A surface of β-strands and loops, rich in threonine and dotted with greasy and charged side chains, poses a chemical problem: a partner has to cover the nonpolar patches without stranding the polar groups between them. Here that surface belongs to the MRH domain of autophagy-related protein 27 from Saccharomyces cerevisiae, and the partner is a helical minibinder of 73 residues. Every structure and outcome below is computed, and none comes from an experiment.

The target sequence: LSCEKHDVLKKYQVGKFSSLTSTERDTPPSTTIEKWWINVCEEHTVEPPEDCKKNDMLCGLTDVILPGKDAITTQIIDFDKNIGFNVEETESALTLTLKGATWGANSFDAKLEFQCNDNMKQDELTSHTWADKSIQLTLKGPSGCLK

The starting binder: MKKKKKRERQSFREIVYAIIDYLREHVGISDEEFEEKKEEVEKLKDEQGLYDLYQKLQKIAQKKAFPPLSSQQ

The two are predicted to dock like this:
Amino acid sequence: LSCEKHDVLKKYQVGKFSSLTSTERDTPPSTTIEKWWINVCEEHTVEPPEDCKKNDMLCGLTDVILPGKDAITTQIIDFDKNIGFNVEETESALTLTLKGATWGANSFDAKLEFQCNDNMKQDELTSHTWADKSIQLTLKGPSGCLK
Amino acid sequence: MKKKKKRERQSFREIVYAIIDYLREHVGISDEEFEEKKEEVEKLKDEQGLYDLYQKLQKIAQKKAFPPLSSQQ
Repeated sequence: LSCEKHDVLKKYQVGKFSSLTSTERDTPPSTTIEKWWINVCEEHTVEPPEDCKKNDMLCGLTDVILPGKDAITTQIIDFDKNIGFNVEETESALTLTLKGATWGANSFDAKLEFQCNDNMKQDELTSHTWADKSIQLTLKGPSGCLK
Repeated sequence: MKKKKKRERQSFREIVYAIIDYLREHVGISDEEFEEKKEEVEKLKDEQGLYDLYQKLQKIAQKKAFPPLSSQQ
């Protein structure tokens, strides 16, 4: 996907954005780690995790760790750029809506919200929220700002 | 790097058994429920079924745990 050929995305700084972030939850008897690889356009500076695909716009991995054991990936939800996405603009954010990820019998949707903040050197994940089978990731930084 | 085979089905069964043990030891499910859940794990032949059971059991475990942080939103 070339963001320079997209009528909306070409106006924003999101073209070089690539990120791998993780969050940890206490889920006794284990610990759960959710990892998010985000790569909006063709160019990326962060390589995808092995379980993610290079064509993903968003790939979510859920790892579960029992004490004294190696992590086990229990869920992979990947959103392929080629299946498509919708873009919405607001005064303060650029939002991408993704569909088409599946894991087993479940289908998933995602929203990537890039809140503009030109004072930051890079985007930072500020929240992630599950509502049923929908995940919303909110990032703050330059990517959501106009060029 | 060829060490990425730790996601085998047998390992995921271990996680599911561990949460069943946790429910018996710390949450207090009955002996009947314990044996029923163990039998359910043995009957499952696919990763989706094991994942669905894990999610169900994890929700039960979290509902019974008293949250120390009551702050919301």

All mutations are in the binder, which faces the target with helices 1 and 3. Each trial alters the best design so far, called the reference, and its mutations are kept only if it improves on that design.

## Trial 1: positions 15 and 48

Does the I15→V, Q48→S variant hold the target more tightly? Seemingly not; its predicted grip stays similar. In helix 1, isoleucine rests against the target's V64, L66 and I72, while the shorter valine keeps only V64. In helix 3, serine gives up glutamine's hydrogen bond to the backbone of target G104. These losses appear affordable.

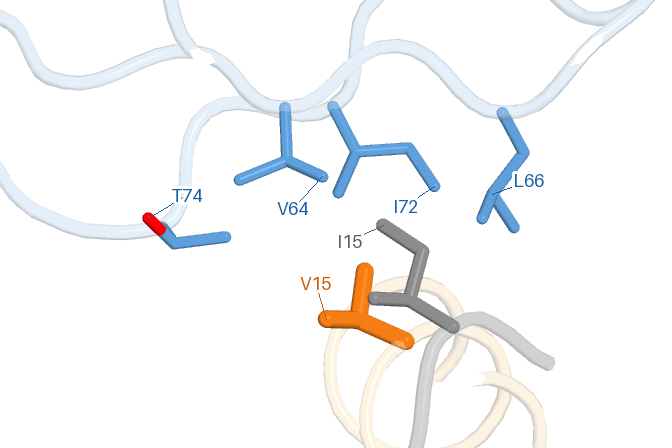
I15→V beside V64, L66, I72 and T74, with the old side chain gray, the new one orange and target residues blue. Here and below, any dashes link polar atoms that lie close in one sampled model; the text counts only contacts that most of the models share.

## Trial 2: positions 52 and 58

Where does D52→T with Q58→M land relative to the reference? Below it, by prediction. In helix 3, D52 grazes the target's N106 and Q58 leans on its T27. The variant cannot be placed reliably, so neither mutation can be singled out.

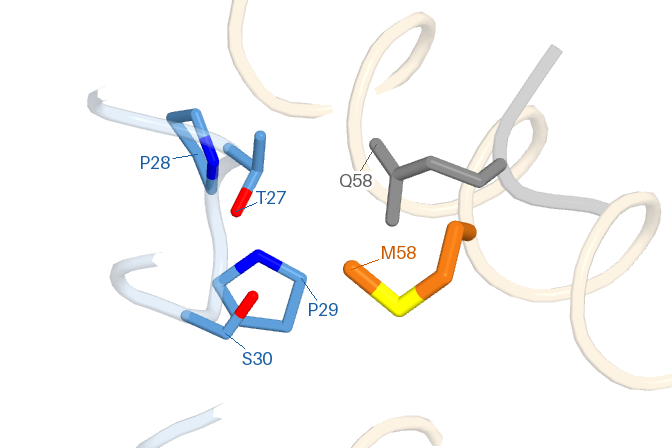
Q58→M near target T27, P28, P29 and S30.

## Trial 3: positions 4 and 14

Are K4→R and E14→D likely to hurt the interaction? No, it is predicted to stay about the same. Position 4 only brushes the target with either side chain. Aspartate keeps E14's charge but is shorter, and the salt bridge to target K69 disappears, suggesting that this bridge contributes little.

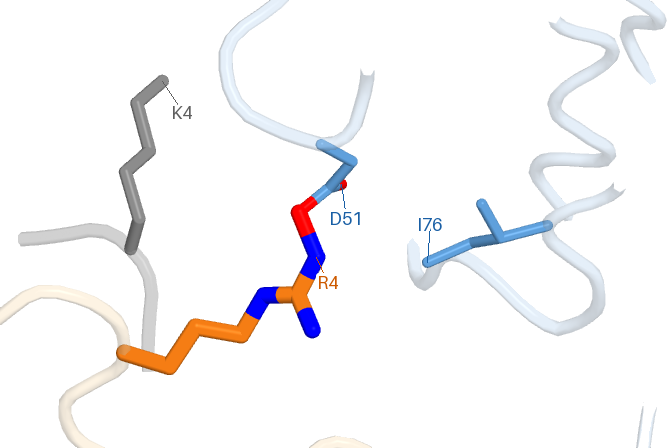
K4→R near target D51 and I76, with the old binder laid onto the new pose.

## Trial 4: positions 1 and 51

Do M1→I and Y51→F tighten the hold? Apparently not; the modelled grip is much the same. Position 1 has no lasting contact either way. In helix 3, phenylalanine loses tyrosine's hydrogen bond to target Q75 and its contact with W103, but still lies against T74 and Q75. The ring may matter more than the hydroxyl.

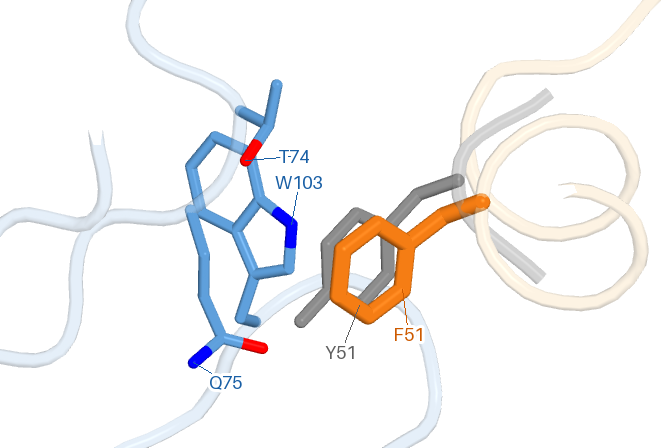
Y51→F beside target T74, Q75 and W103.

## Trial 5: positions 18 and 51

Where does Y51→F land when paired with A18→V? Below the reference in the prediction, with no dependable pose. Since Y51→F was tolerated in trial 4, suspicion falls on the valine. A18 sits against the target's L66, where a branched side chain may not fit, and valine also suits a helix less well.

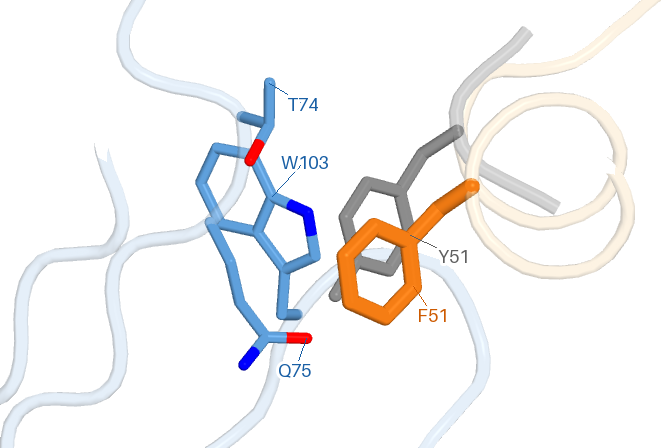
Y51→F with target T74, Q75 and W103.

## Trial 6: positions 15 and 54

Would I15→A and Y54→F harm the interaction? Yes, they are predicted to. Both original residues touch the target's V64, and the variant finds no trustworthy placement. Alanine strips away most of a greasy side chain and phenylalanine removes a hydroxyl, but their effects cannot be separated here.

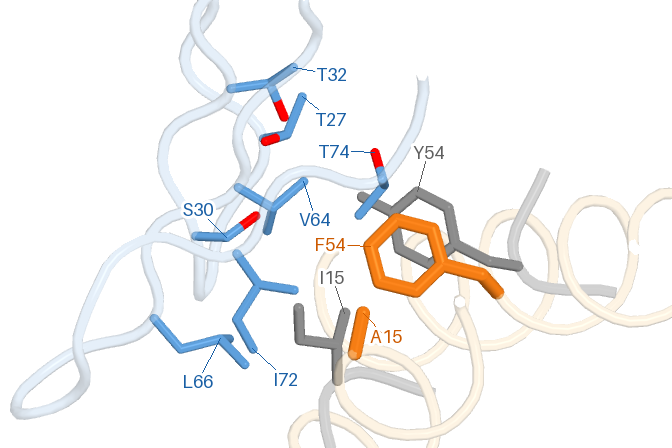
I15→A and Y54→F among target T27, S30, T32, V64, L66, I72 and T74.

## Trial 7: positions 4 and 18

Does the K4→L, A18→L variant grip more firmly? Seemingly not; its predicted hold loosens and its pose is uncertain. K4 hardly reaches the target's E50, so crowding between the new L18 and target L66 is the likelier explanation.

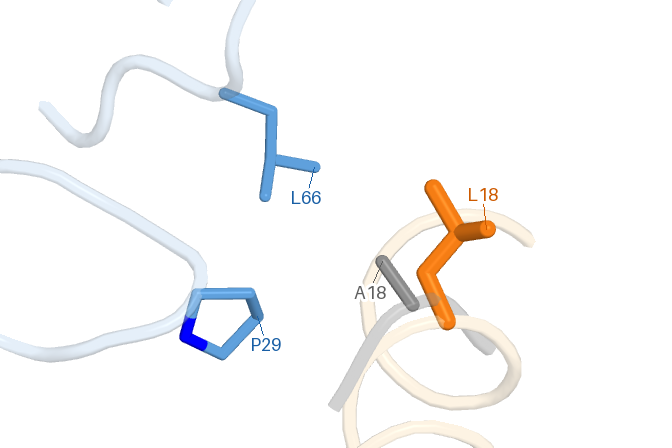
A18→L near target P29 and L66.

## Trial 8: positions 4 and 12

How does K4→Q with F12→M compare with the reference? It is computed to be on par. Glutamine makes no stable contact, and flexible methionine only skims target T74, where the phenylalanine ring had rested. In this pose, the ring seems replaceable.

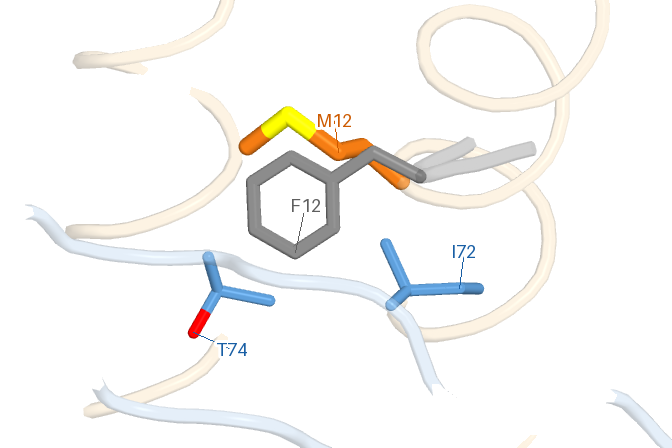
F12→M beside target I72 and T74.

## Trial 9: positions 15 and 48

Is I15→V with Q48→A likely to hurt? No, it is predicted to help, and this variant becomes the reference. Alanine trades the hydrogen bond to target G104 for contact with W103. The binder shifts: V15 settles against the target's L66, F12 gains V64, and Y51 gains T62.

This variant differs from trial 1 only in having alanine instead of serine at 48, so alanine makes the difference. A small, nonpolar, helix-friendly residue plausibly suits the neighboring tryptophan.

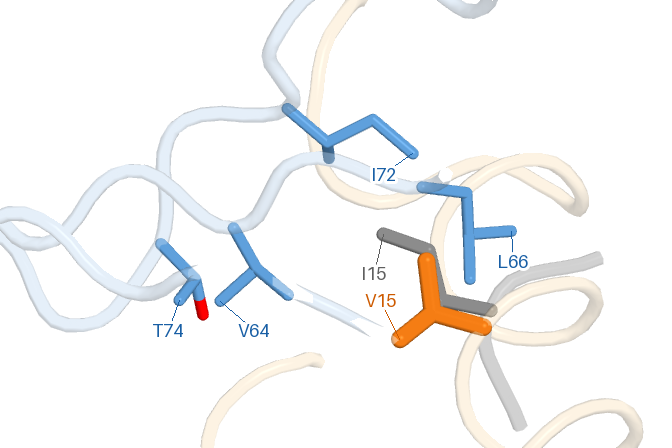
I15→V with target V64, L66, I72 and T74.

## Trial 10: positions 19 and 43

Do I19→T and K43→R strengthen the hold? The prediction says yes, and both join the reference. Threonine, branched like isoleucine but more polar, keeps the contact with target P29. Position 43, in helix 2, stays clear of the interface. Elsewhere, Y54 gains a hydrogen bond to target T32 while F12 leaves target T74. The contacts do not reveal which mutation helps.

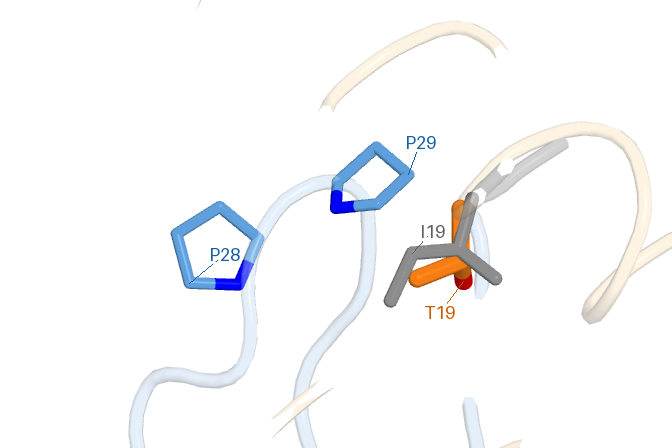
I19→T beside target P28 and P29.

## Trial 11: positions 18 and 22

Where does the A18→V, Y22→L variant land? Far below the reference, by prediction, and without a credible pose. Y22 in helix 1 lies against the target's P28 and P29, and aromatic rings pair well with prolines. Losing that ring may compound the trouble with a larger residue beside target L66.

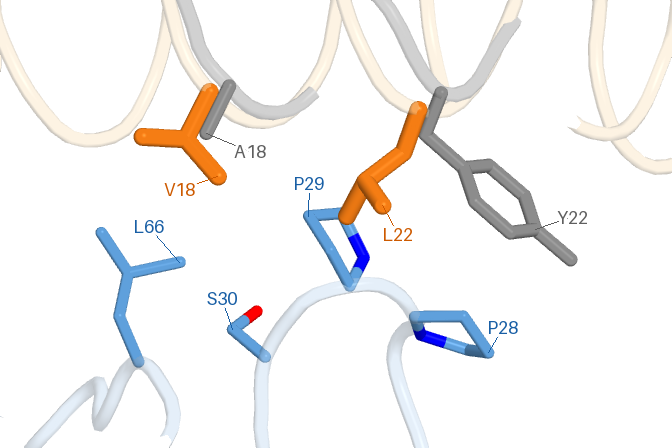
Y22→L and A18→V near target P28, P29, S30 and L66, with the variant laid onto the earlier design's pose.

## Trial 12: positions 18 and 22

Might A18→I and Y22→R damage the interaction? Yes, the predicted damage is large. The binder shifts, with I18 meeting target P29 instead of L66, and R22 keeping P29 but losing P28. Y54's hydrogen bond to target T32 also goes. Again, added bulk at 18 and a missing ring at 22 come together, so the blame stays shared.

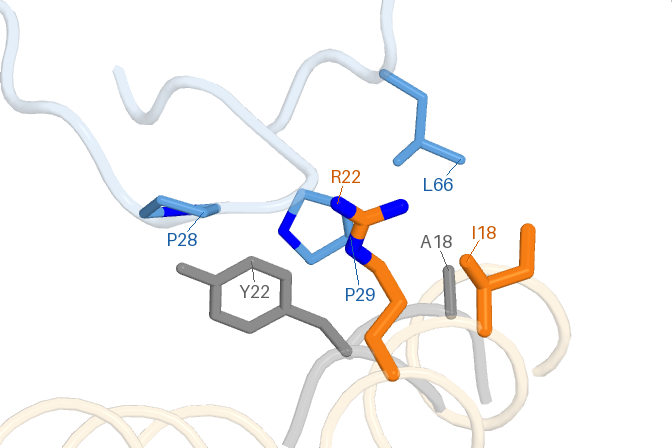
Y22→R and A18→I near target P28, P29 and L66.

## Trial 13: positions 51 and 52

Does Y51→P with D52→Q bind more tightly? Seemingly not; the predicted grip is far weaker, and no pose is convincing. In the reference, Y51 covers the target's T62, T74 and Q75, and D52 hydrogen-bonds to its N106. Proline removes the ring and cannot donate a backbone hydrogen bond, so it probably distorts helix 3.

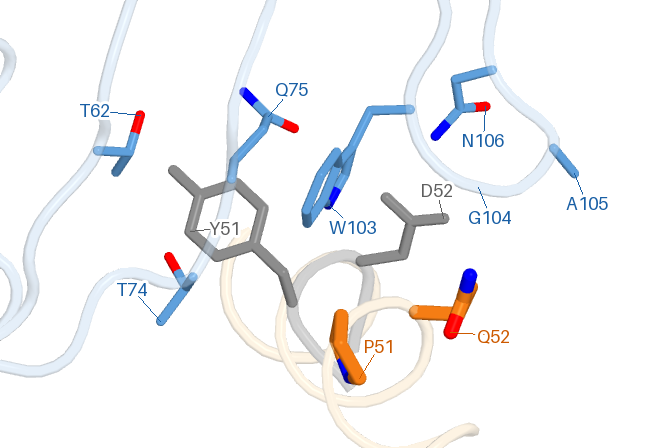
Y51→P and D52→Q near target T62, T74, Q75, W103 and N106.

## Trial 14: positions 14 and 54

How does the E14→I, Y54→L variant rank? Below the reference, according to the prediction. Isoleucine forfeits the salt bridge to target K69. Y54 had rested on the target's V64 and hydrogen-bonded to T27, S30 and T32, whereas leucine merely grazes V64 and T74. The pose moves, and Q58 loses its hydrogen bonds to the target backbone. Given trial 3, the lost tyrosine is the stronger suspect.

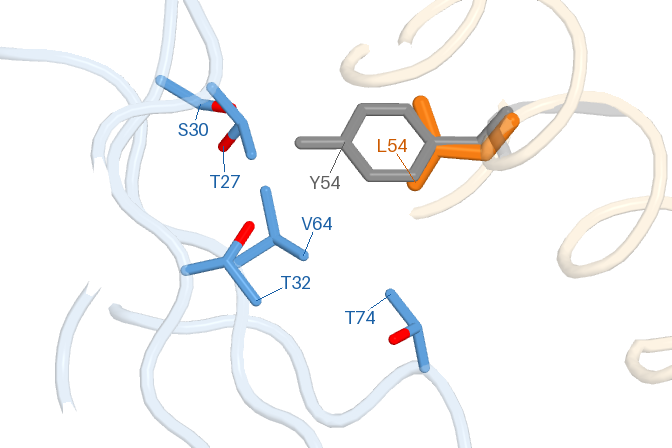
Y54→L among target T27, S30, T32, V64 and T74.

## Trial 15: positions 47 and 54

Should we expect E47→R and Y54→A to hurt? Yes, the predicted loss is severe. In helix 3, arginine reaches the target's W103 and the backbone of T73, which looks like a gain over glutamate's faint contacts. But alanine vacates the tyrosine's site, the binder shifts, and D52 loses target N106. The new contacts apparently cannot compensate.

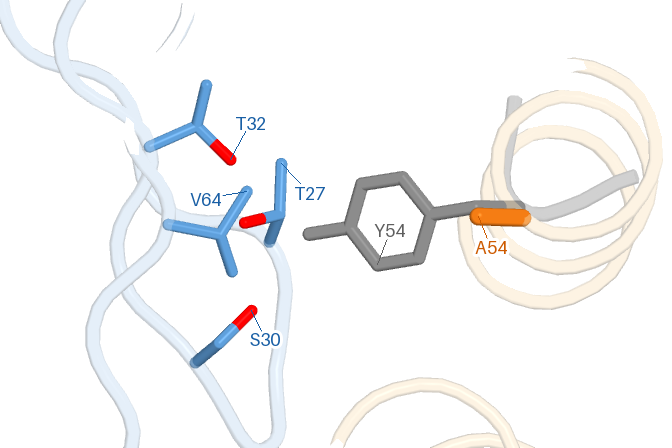
Y54→A near target T27, S30, T32 and V64.

## Trial 16: positions 8, 48 and 54

Do E8→P, A48→R and Y54→I give a firmer hold? Seemingly not; the modelled grip loosens greatly. Position 8 stays off the target, though proline may disturb helix 1. Bulky R48 meets target G104 instead of W103, and I54 scarcely reaches target V64. The pose shifts, and any of these mutations could contribute.

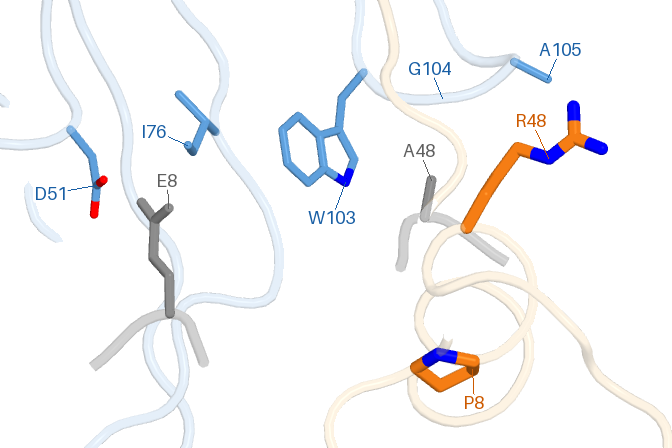
A48→R and E8→P with target D51, I76, W103, G104 and A105.

## Trial 17: positions 48 and 54

Where does A48→L with Y54→K fall? Far below the reference in the prediction, with no reliable placement. Leucine may be too large where alanine meets target W103, and lysine puts a flexible, charged chain where a ring covered target V64.

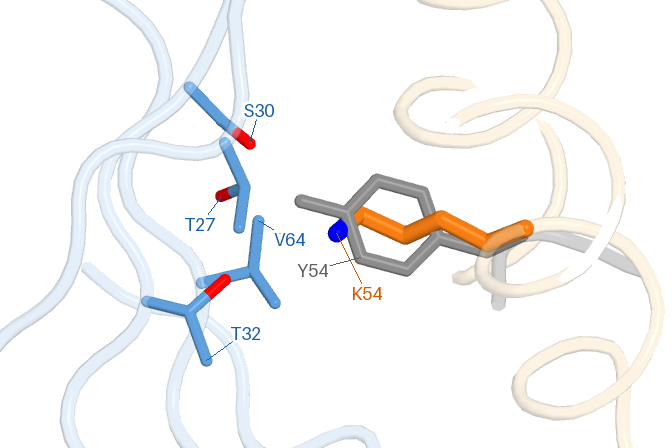
Y54→K near target T27, S30, T32 and V64.

## Trial 18: positions 47, 54 and 55

Are E47→L, Y54→F and Q55→E likely to hurt the interaction? No, they are predicted to help, and all are kept. L47 only brushes the target's T73 and T74. F54 gives up tyrosine's hydrogen bonds but lies against target T27 and V64. E55 replaces a faint touch on target Q75 with a salt bridge to R25. In helix 1, E8 and S11 gain target I72 and F12 regains T74, while E14 leaves L66.

The salt bridge is an appealing explanation, though no variant isolates it. The hydroxyl at 54 seems dispensable here, which hints that I15→A was the problem in trial 6.

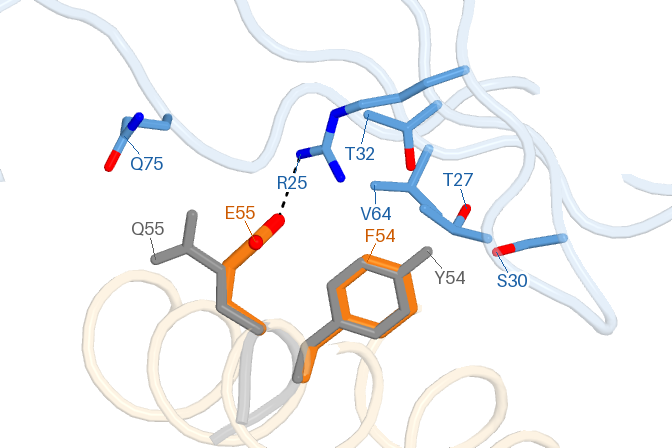
Y54→F and Q55→E among target R25, T27, S30, T32, V64 and Q75.

## What this target wants

The best design overall comes from trial 18 and carries I15→V, I19→T, K43→R, E47→L, Q48→A, Y54→F and Q55→E. It is predicted to bind far better than the starting binder, and its modelled interface is confident.

The final sequence: MKKKKKRERQSFREVVYATIDYLREHVGISDEEFEEKKEEVERLKDLAGLYDLFEKLQKIAQKKAFPPLSSQQ

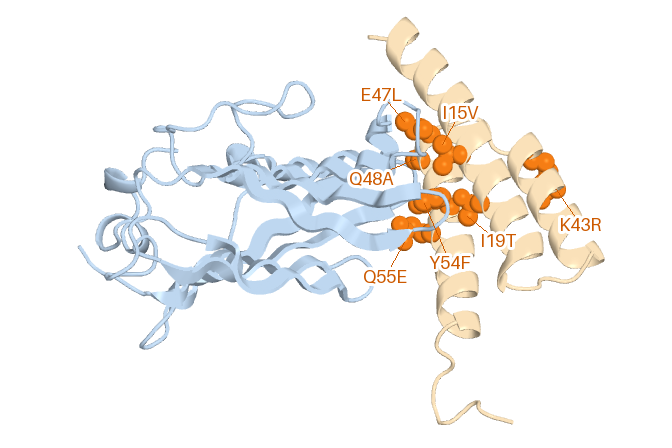
The final complex, with the target pale blue, the binder pale orange and side chains that differ from the start as orange spheres.

Along helix 1, the predictions favor nonpolar cover for the target's V64, L66 and I72, supplied mainly by F12, V15 and a small A18. They also favor T19 and an aromatic Y22 against the target's proline pair, P28 and P29.

Along helix 3, they favor alanine at 48 against target W103, a ring at 51 over T62, T74 and Q75, and another ring at 54 over T27 and V64. Polar partners surround this core: binder D52 with target N106, E55 with R25, and Q58 with the backbone of T27 and P28.

The predictions argue against enlarging position 18, placing leucine or arginine at 48, removing the rings at 22 or 54, and putting proline in the binding helices. Each of those changes came with other mutations, so these warnings rest on recurring patterns. Good shape seems to count for more than any one hydrogen bond.